# Tuning a minibinder against a MarR family regulator

The target is a MarR family DNA-binding transcriptional regulator from Bacillota, possibly a single domain of it.

Target sequence: MQWIALYYLGIQEHTNQKELSSRMNIKESTVARLVDRLERDGLVVRQRSEEDRRVYNLLLTKKGNEYRKELLPEGEKFNEIVSSNITEKEMQTFMTVLDKMINNIRYYRIKKESEK

Starting minibinder, 93 residues: PPEPGLSRRERRTRLIQRIALRILELAKELARAVFEESGAPPEEVRAIVRAIDDLADSPSPTILVKALELLPIALEAFRTGDPDILRALIAER

Here is the predicted structure of the unmutated complex.
């Protein structure tokens, strides 16, 4: 997950944790821990927003940006190999199927909890 | 639909990342299910989900590999009703 966060922070300025959580489709608490690790490793810093001081923008450090640039070609090459002969439409359909499977398990869990 | 200003390579990378995160989410839902059904306390359920996230929390750009490694293990734990398969995986960290 660290790579995905670094990828998004490298393509957009003024991203906060809520926006990163939305883009990655993961819980804000998971993003908070991820950002804490990135900050501890010197890859990211939190900077209070000038527009809304209740909000922290997430910024790549020089080290974070260099690390992202080093890994970007490797990740893109791997993804090209894996997705060979798979259309973007097929990948989008696969995401829809995965979302349905996730929701089916969530519904199952809710049902099981109500039976306790 | 293609995102403006992105190369074909960038668009496909983003799609694969989104797929990998969904596979990881499915593994976490299965882990929640098996731990809840085993009678695990809520704090243990949260701990196993956090541990799965931590295992996938790699700086490597190949997040799909990690997601595909974790999903079969979560499926087997769910299929058998045995949360110890997942406990053992986390103990190996």
């Amino acid at each position: 997950m660290q790579w995905i966060a670094l990828y998004y922070l490298g393509i957009q300025e003024h991203t906060n944790q809520k926006e990163l959580s939305s883009r990655m489709n993961i819980k804000e608490s998971t993003v908070a821990r991820l950002v804490d690790r990135l900050e501890r490793d010197g890859l990211v810093v939190r900077q209070r927003s000038e527009e809304d001081r209740r909000v922290y923008n997430l910024l790549l450090t020089k080290k974070g940006n260099e690390y992202r640039k080093e890994l970007l070609p490797e990740g893109e090459k791997f993804n090209e190999i894996v997705s060979s002969n798979i259309t973007e439409k097929e990948m989008q359909t696969f995401m829809t199927v995965l979302d349905k499977m996730i929701n089916n398990i969530r519904y199952y869990r809710i049902k099981k909890e109500s039976e306790k | 639909p293609p995102e403006p200003g992105l190369s074909r390579r960038e668009r496909r990378t983003r799609l694969i990342q989104r797929i990998a995160l969904r596979i990881l989410e499915l593994a976490k839902e299965l882990a929640r299910a098996v731990f809840e059904e085993s009678g695990a306390p809520p704090e243990e359920v949260r701990a196993i989900v956090r541990a799965i996230d931590d295992l996938a929390d790699s700086p490597s750009p190949t997040i799909l590999v990690k997601a595909l490694e974790l999903l079969p293990i979560a499926l087997e734990a769910f299929r058998t009703g045995d949360p110890d398969i997942l406990r053992a995986l986390i103990a190996e960290r």

The site is mostly helical. The binder's long first helix lies against the target's nonpolar Met91, Met95, Leu98, Ile102 and Ile105, with charged target residues such as Glu88, Asp99, Arg106 and Arg109 alongside. The same helix reaches target Ile4 and Tyr7, while the binder's second helix and the following loop meet the target's N-terminus. All structures and binding outcomes here are computed, and none has been measured.

Each design makes one substitution in the binder and is compared with the running best.

## 1. Gln17→Phe

For binding to the target, Gln17→Phe is predicted to be beneficial. In the binder's first helix, glutamine rests against target Ile4 and Tyr7. Phenylalanine keeps both and adds target Trp3, suggesting that a nonpolar ring suits this largely aromatic patch. The gain comes even though binder Ile16 loses target Ser83 and binder Asp53 loses target Thr30. Phe17 is carried forward.

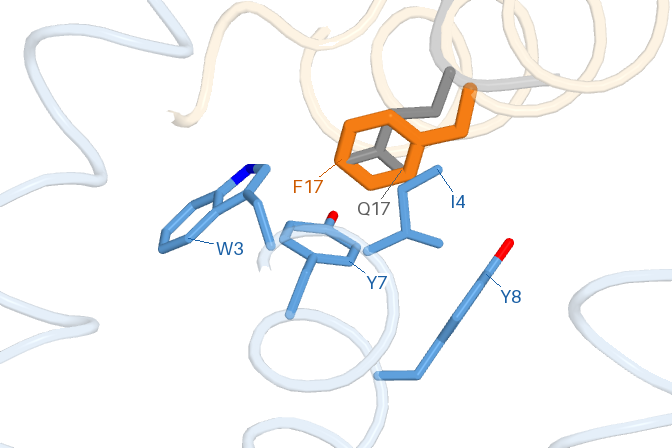
Gln17→Phe beside target Trp3, Ile4, Tyr7 and Tyr8, with the old side chain gray, the new one orange and target residues blue. In every panel, a dashed line is a polar contact in that particular model; the text follows the consensus of the predictions, so the two can differ.

## 2. Arg9→Lys

Grafting Arg9→Lys onto the running best leaves its predicted grip on the target about the same. Early in the first helix, arginine lies against target Glu76, whereas lysine forms a salt bridge with target Glu80. Trading one acidic neighbor for another appears to be an even exchange, and Arg9 stays.

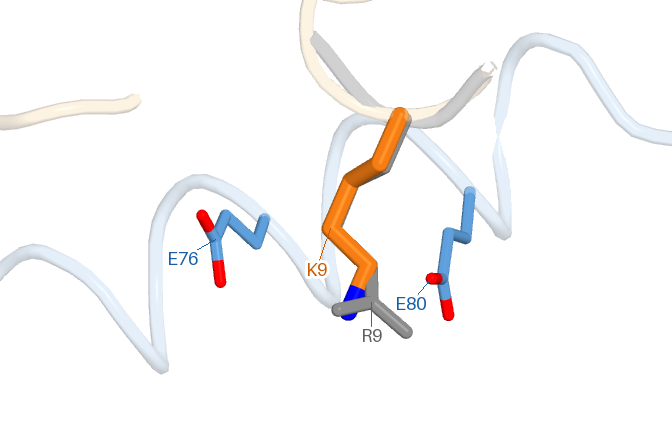
Arg9→Lys with target Glu76 and Glu80.

## 3. Arg14→Gln

Variant Arg14→Gln shows essentially no change in computed affinity. This first-helix arginine touches target Tyr8 but sits near target Arg23, another positive charge. Neutral glutamine keeps the tyrosine contact and removes the like-charge pairing, so any repulsion was probably costing little. Arg14 is retained.

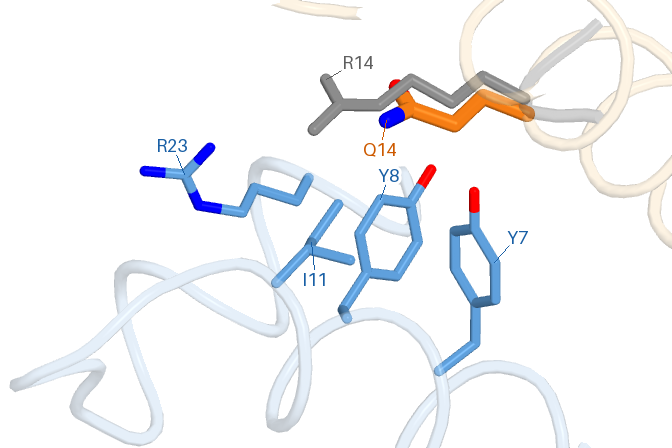
Arg14→Gln near target Tyr7, Tyr8, Ile11 and Arg23.

## 4. Arg18→Lys

For predicted binding, Arg18→Lys is inconsequential. Either side chain leans from the first helix onto target Met95. Both offer a long hydrocarbon stem with a positive tip, which may make them interchangeable against methionine. The running best is unchanged.

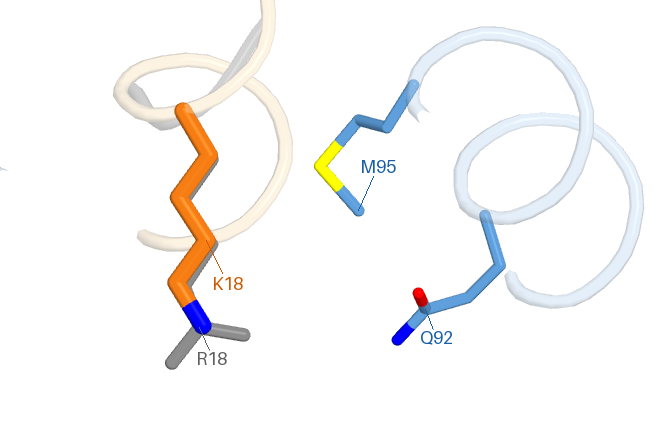
Arg18→Lys beside target Gln92 and Met95.

## 5. Arg9→Met

Adding Arg9→Met to the running best leaves its modelled grip much as it was. Methionine keeps arginine's contact with target Glu76 and also reaches Glu80, while binder Glu3 loses a salt bridge to target Arg23. With arginine, lysine and methionine faring alike, positive charge seems optional here despite the acidic surroundings. The substitution is set aside.

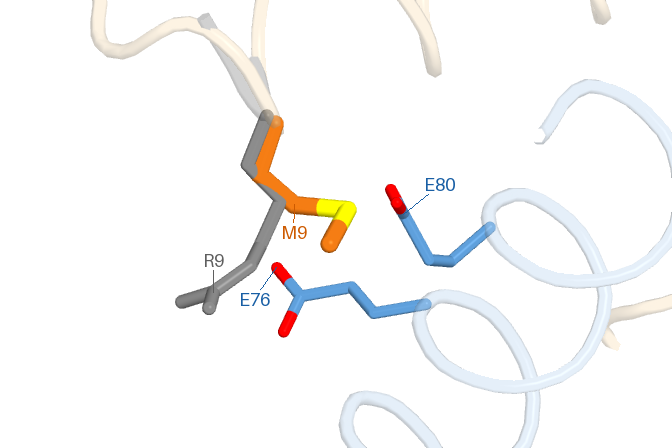
Arg9→Met with target Glu76 and Glu80.

## 6. Glu37→Phe

Variant Glu37→Phe brings no clear change in predicted affinity. Late in the first helix, glutamate hydrogen-bonds to target Tyr108 and touches both it and Lys112. Phenylalanine gives up the bond, keeps both neighbors and adds target Arg109, while binder Ala33 loses touch with target Tyr108. The gains and losses may cancel, and Glu37 stays.

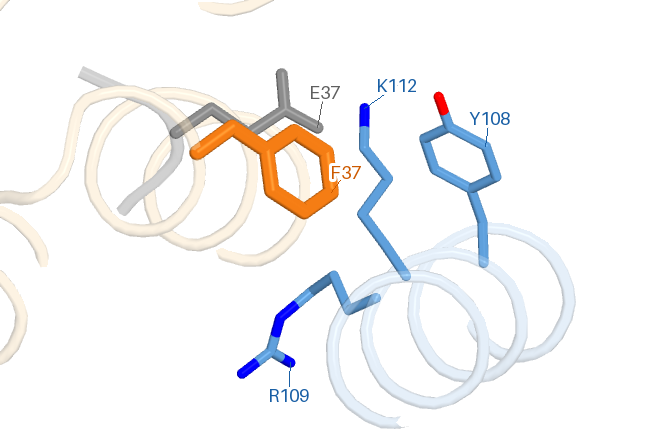
Glu37→Phe beside target Tyr108, Arg109 and Lys112.

## 7. Glu37→His

Glu37→His is expected to make little difference to binding. Histidine loses glutamate's hydrogen bond and packing with target Tyr108 and only grazes target Lys112. Binder Ala33 again parts from that tyrosine. That these losses are tolerated suggests position 37 contributes little, a simpler reading of the phenylalanine result too. Histidine is not adopted.

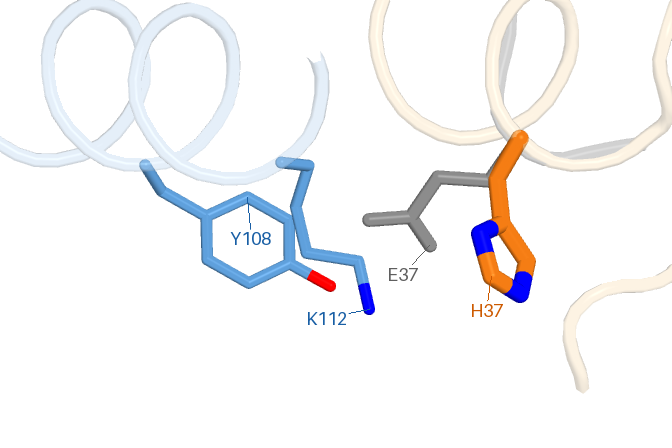
Glu37→His near target Tyr108 and Lys112.

## 8. Pro59→Leu

Grafting Pro59→Leu onto the running best improves its predicted grip on the target. In the loop between the binder's second and third helices, proline contacts target Gln2 and Tyr67. Leucine holds both and extends to target Leu43. Next door, binder Ser58 gains a backbone-to-backbone hydrogen bond with target Gln2, although binder Glu37 loses contact with target Lys112.

Leucine's longer nonpolar reach may be responsible, as may freeing the backbone from proline's ring. Leu59 joins Phe17 in the running best.

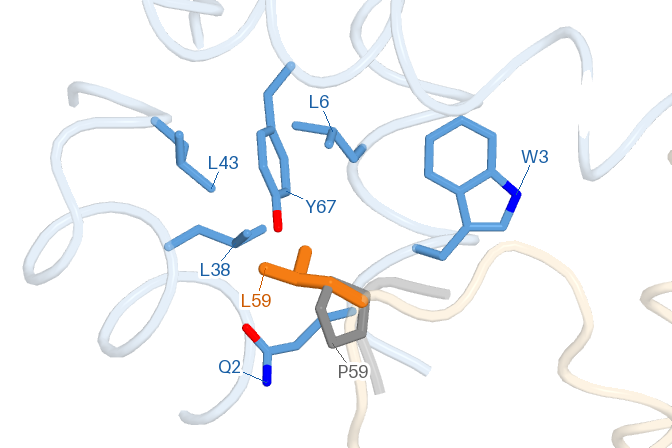
Pro59→Leu among target Gln2, Trp3, Leu6, Leu38, Leu43 and Tyr67.

## 9. Ile16→Thr

Variant Ile16→Thr has about the same computed affinity as the running best. Both residues branch close to the backbone, and both meet target Asn79 from the first helix, so shape may matter more here than polarity. Binder Arg9 loses its salt bridge to target Glu76, and binder Arg12 its contact with target Met91, without evident cost. Ile16 remains.

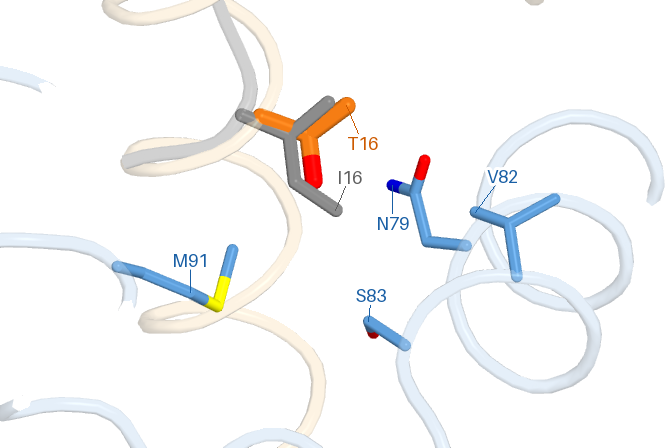
Ile16→Thr with target Asn79, Val82, Ser83 and Met91.

## 10. Glu29→Tyr

For binding to the target, Glu29→Tyr is predicted to be very harmful. This first-helix glutamate lies against target Ile105 and Arg106 and forms salt bridges with target Arg106 and Arg109. Tyrosine touches target Ile102 and Arg106 but has no charge to offer the arginines, a likely cause of the drop.

The changes also spread. Binder Thr13, Arg14 and Phe17 lose interactions with target Asn79, Tyr8 and Tyr7, respectively, and new contacts with target Phe94 and Gln2 do not rescue the design. Glu29 stays.

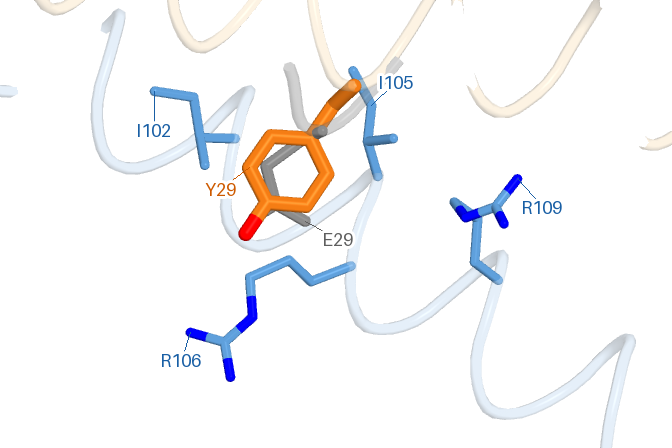
Glu29→Tyr beside target Ile102, Ile105, Arg106 and Arg109.

## 11. Thr13→Asp

Placing Thr13→Asp in the running best leaves its modelled grip essentially unchanged. Aspartate preserves this first-helix position's contact with target Tyr7 and hydrogen bond to target Asn79, but brings negative charge near target Glu76. Binder Arg12 trades its hydrogen bonds with target Ser83 and Ile86 for one to the backbone of target Glu76, and settles against target Asn79 and Glu80. The two arrangements seem comparable, and Thr13 is kept.

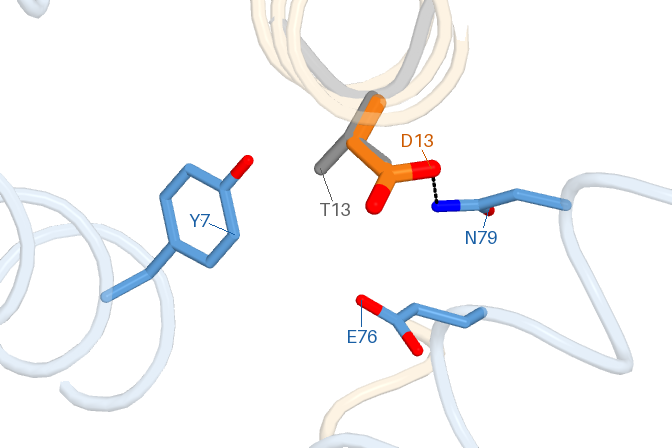
Thr13→Asp with target Tyr7, Glu76 and Asn79.

## 12. Ser58→Thr

Variant Ser58→Thr yields no appreciable change in predicted affinity. Both loop residues hydrogen-bond through their backbone to that of target Gln2 and Trp3. These bonds do not use the side chain, which probably explains why an extra methyl group matters little. Ser58 remains.

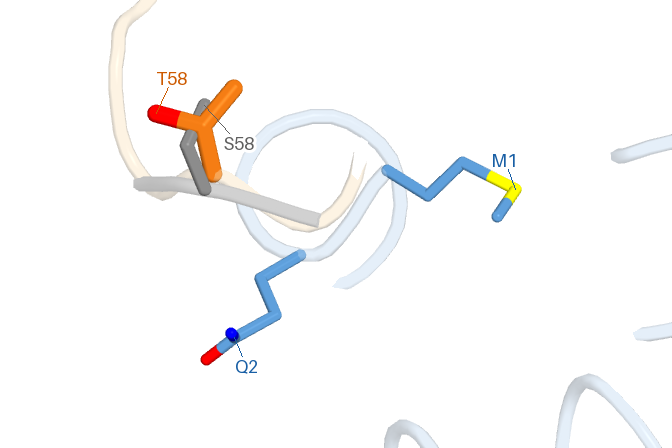
Ser58→Thr near target Met1 and Gln2.

## 13. Glu37→Asp

For computed binding, Glu37→Asp is inconsequential. Though shorter by one carbon, aspartate still lies against target Tyr108 and hydrogen-bonds to it. This fits the tolerance already seen at position 37, and the running best keeps glutamate.

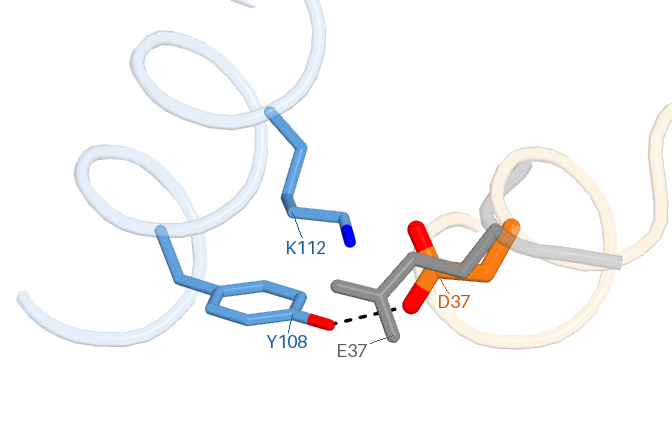
Glu37→Asp beside target Tyr108 and Lys112.

## 14. Phe17→Tyr

Grafting Phe17→Tyr onto the running best loosens its predicted grip. The ring still meets target Trp3, Ile4 and Tyr7, and tyrosine even adds a hydrogen bond to that tryptophan. However, binder Thr13 loses its hydrogen bond to target Asn79. The hydroxyl may be costly to remove from water, or may disturb its neighbors: a new hydrogen bond need not be a net gain. Phe17 is retained.

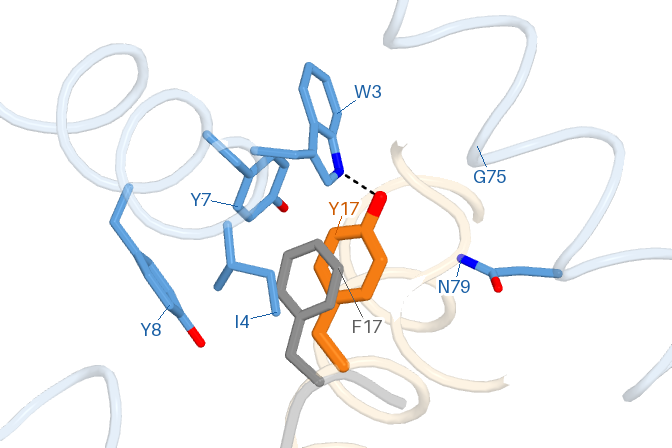
Phe17→Tyr among target Trp3, Ile4, Tyr7, Tyr8, Gly75 and Asn79.

## 15. Glu29→Trp

Variant Glu29→Trp shows a loss in computed affinity. Tryptophan spreads over target Ile102, Ile105, Arg106 and Arg109 but forfeits glutamate's salt bridges. Binder Glu25 also loses its bridge to target Arg106, binder Thr13 loses its bond to target Asn79, and binder Glu36 replaces Ala33 against target Arg109. Broader packing may explain why the loss is smaller than with tyrosine, yet neither ring appears to make up for the charge. Glu29 stays.

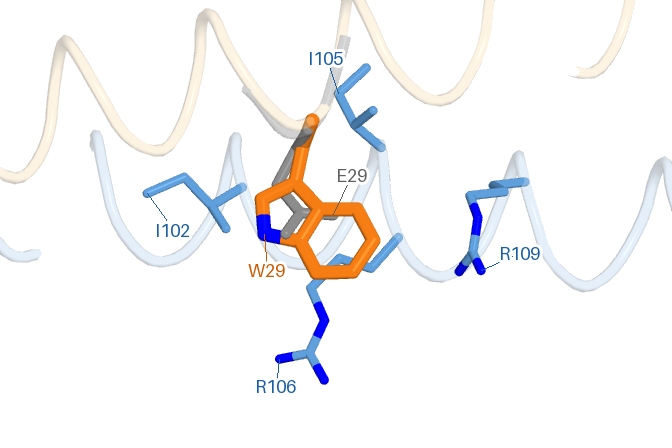
Glu29→Trp with target Ile102, Ile105, Arg106 and Arg109.

## 16. Asp53→Lys

Asp53→Lys is predicted to harm binding severely. Aspartate in the second helix touches target Met1, whereas lysine finds no lasting partner. Farther away, binder Arg12, Thr13 and Arg14 lose contact with target Met91, Tyr7 and Tyr8, respectively, while binder Glu37 regains target Lys112.

Reversing the charge may be unfavorable on a helix that faces target Arg33 and Arg37, but the contacts alone do not explain so large a drop. Asp53 is kept.

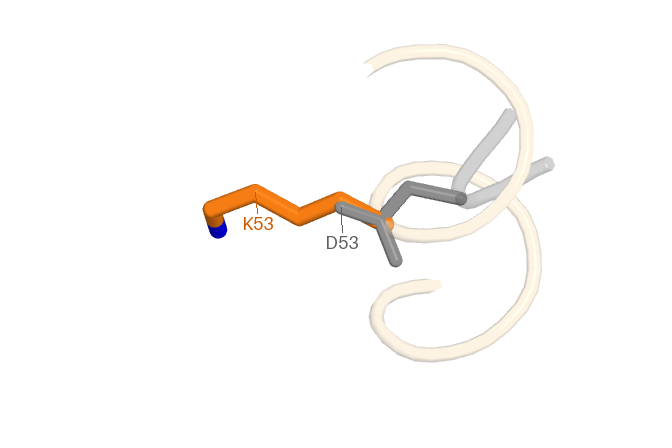
Asp53→Lys, with the old binder overlaid on the new pose and no target residue near enough to draw.

## The resulting binder

The best design overall is Gln17→Phe + Pro59→Leu. It is predicted to bind better than the starting design, and its interface is modelled with confidence.

Final sequence: PPEPGLSRRERRTRLIFRIALRILELAKELARAVFEESGAPPEEVRAIVRAIDDLADSLSPTILVKALELLPIALEAFRTGDPDILRALIAER

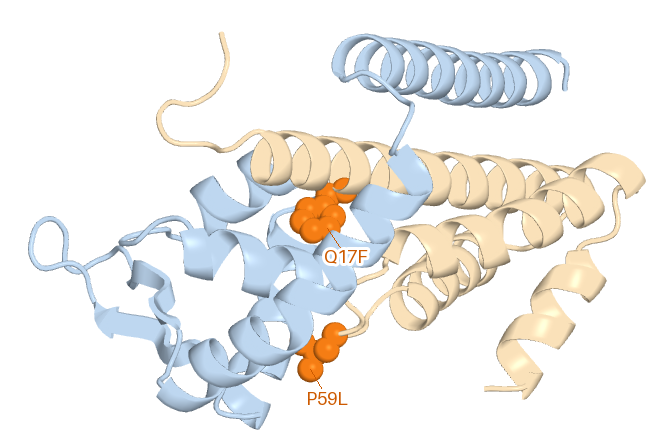
The final complex, with the target pale blue, the binder pale orange and the side chains of binder Phe17 and Leu59 as orange spheres.

## What this target wants from a binder

The predictions favor nonpolar side chains near the target's N-terminus: phenylalanine at binder position 17, against target Trp3, Ile4 and Tyr7, and leucine at position 59, reaching target Leu43 and Tyr67. They also favor keeping the binder's acidic Glu29, paired with target Arg106 and Arg109, and its Asp53, whose role is less clear. Binder Leu15, Ile19, Ile23, Leu26 and Leu30 cover the target's nonpolar stretch from Met91 to Ile105, though no substitution tests them.

Binder positions 9, 13, 14, 16, 18, 37 and 58 tolerate the substitutions tried, with no predicted gain. The changes to avoid, according to the predictions, are a ring hydroxyl at 17, an aromatic residue in place of the acid at 29, and lysine at 53.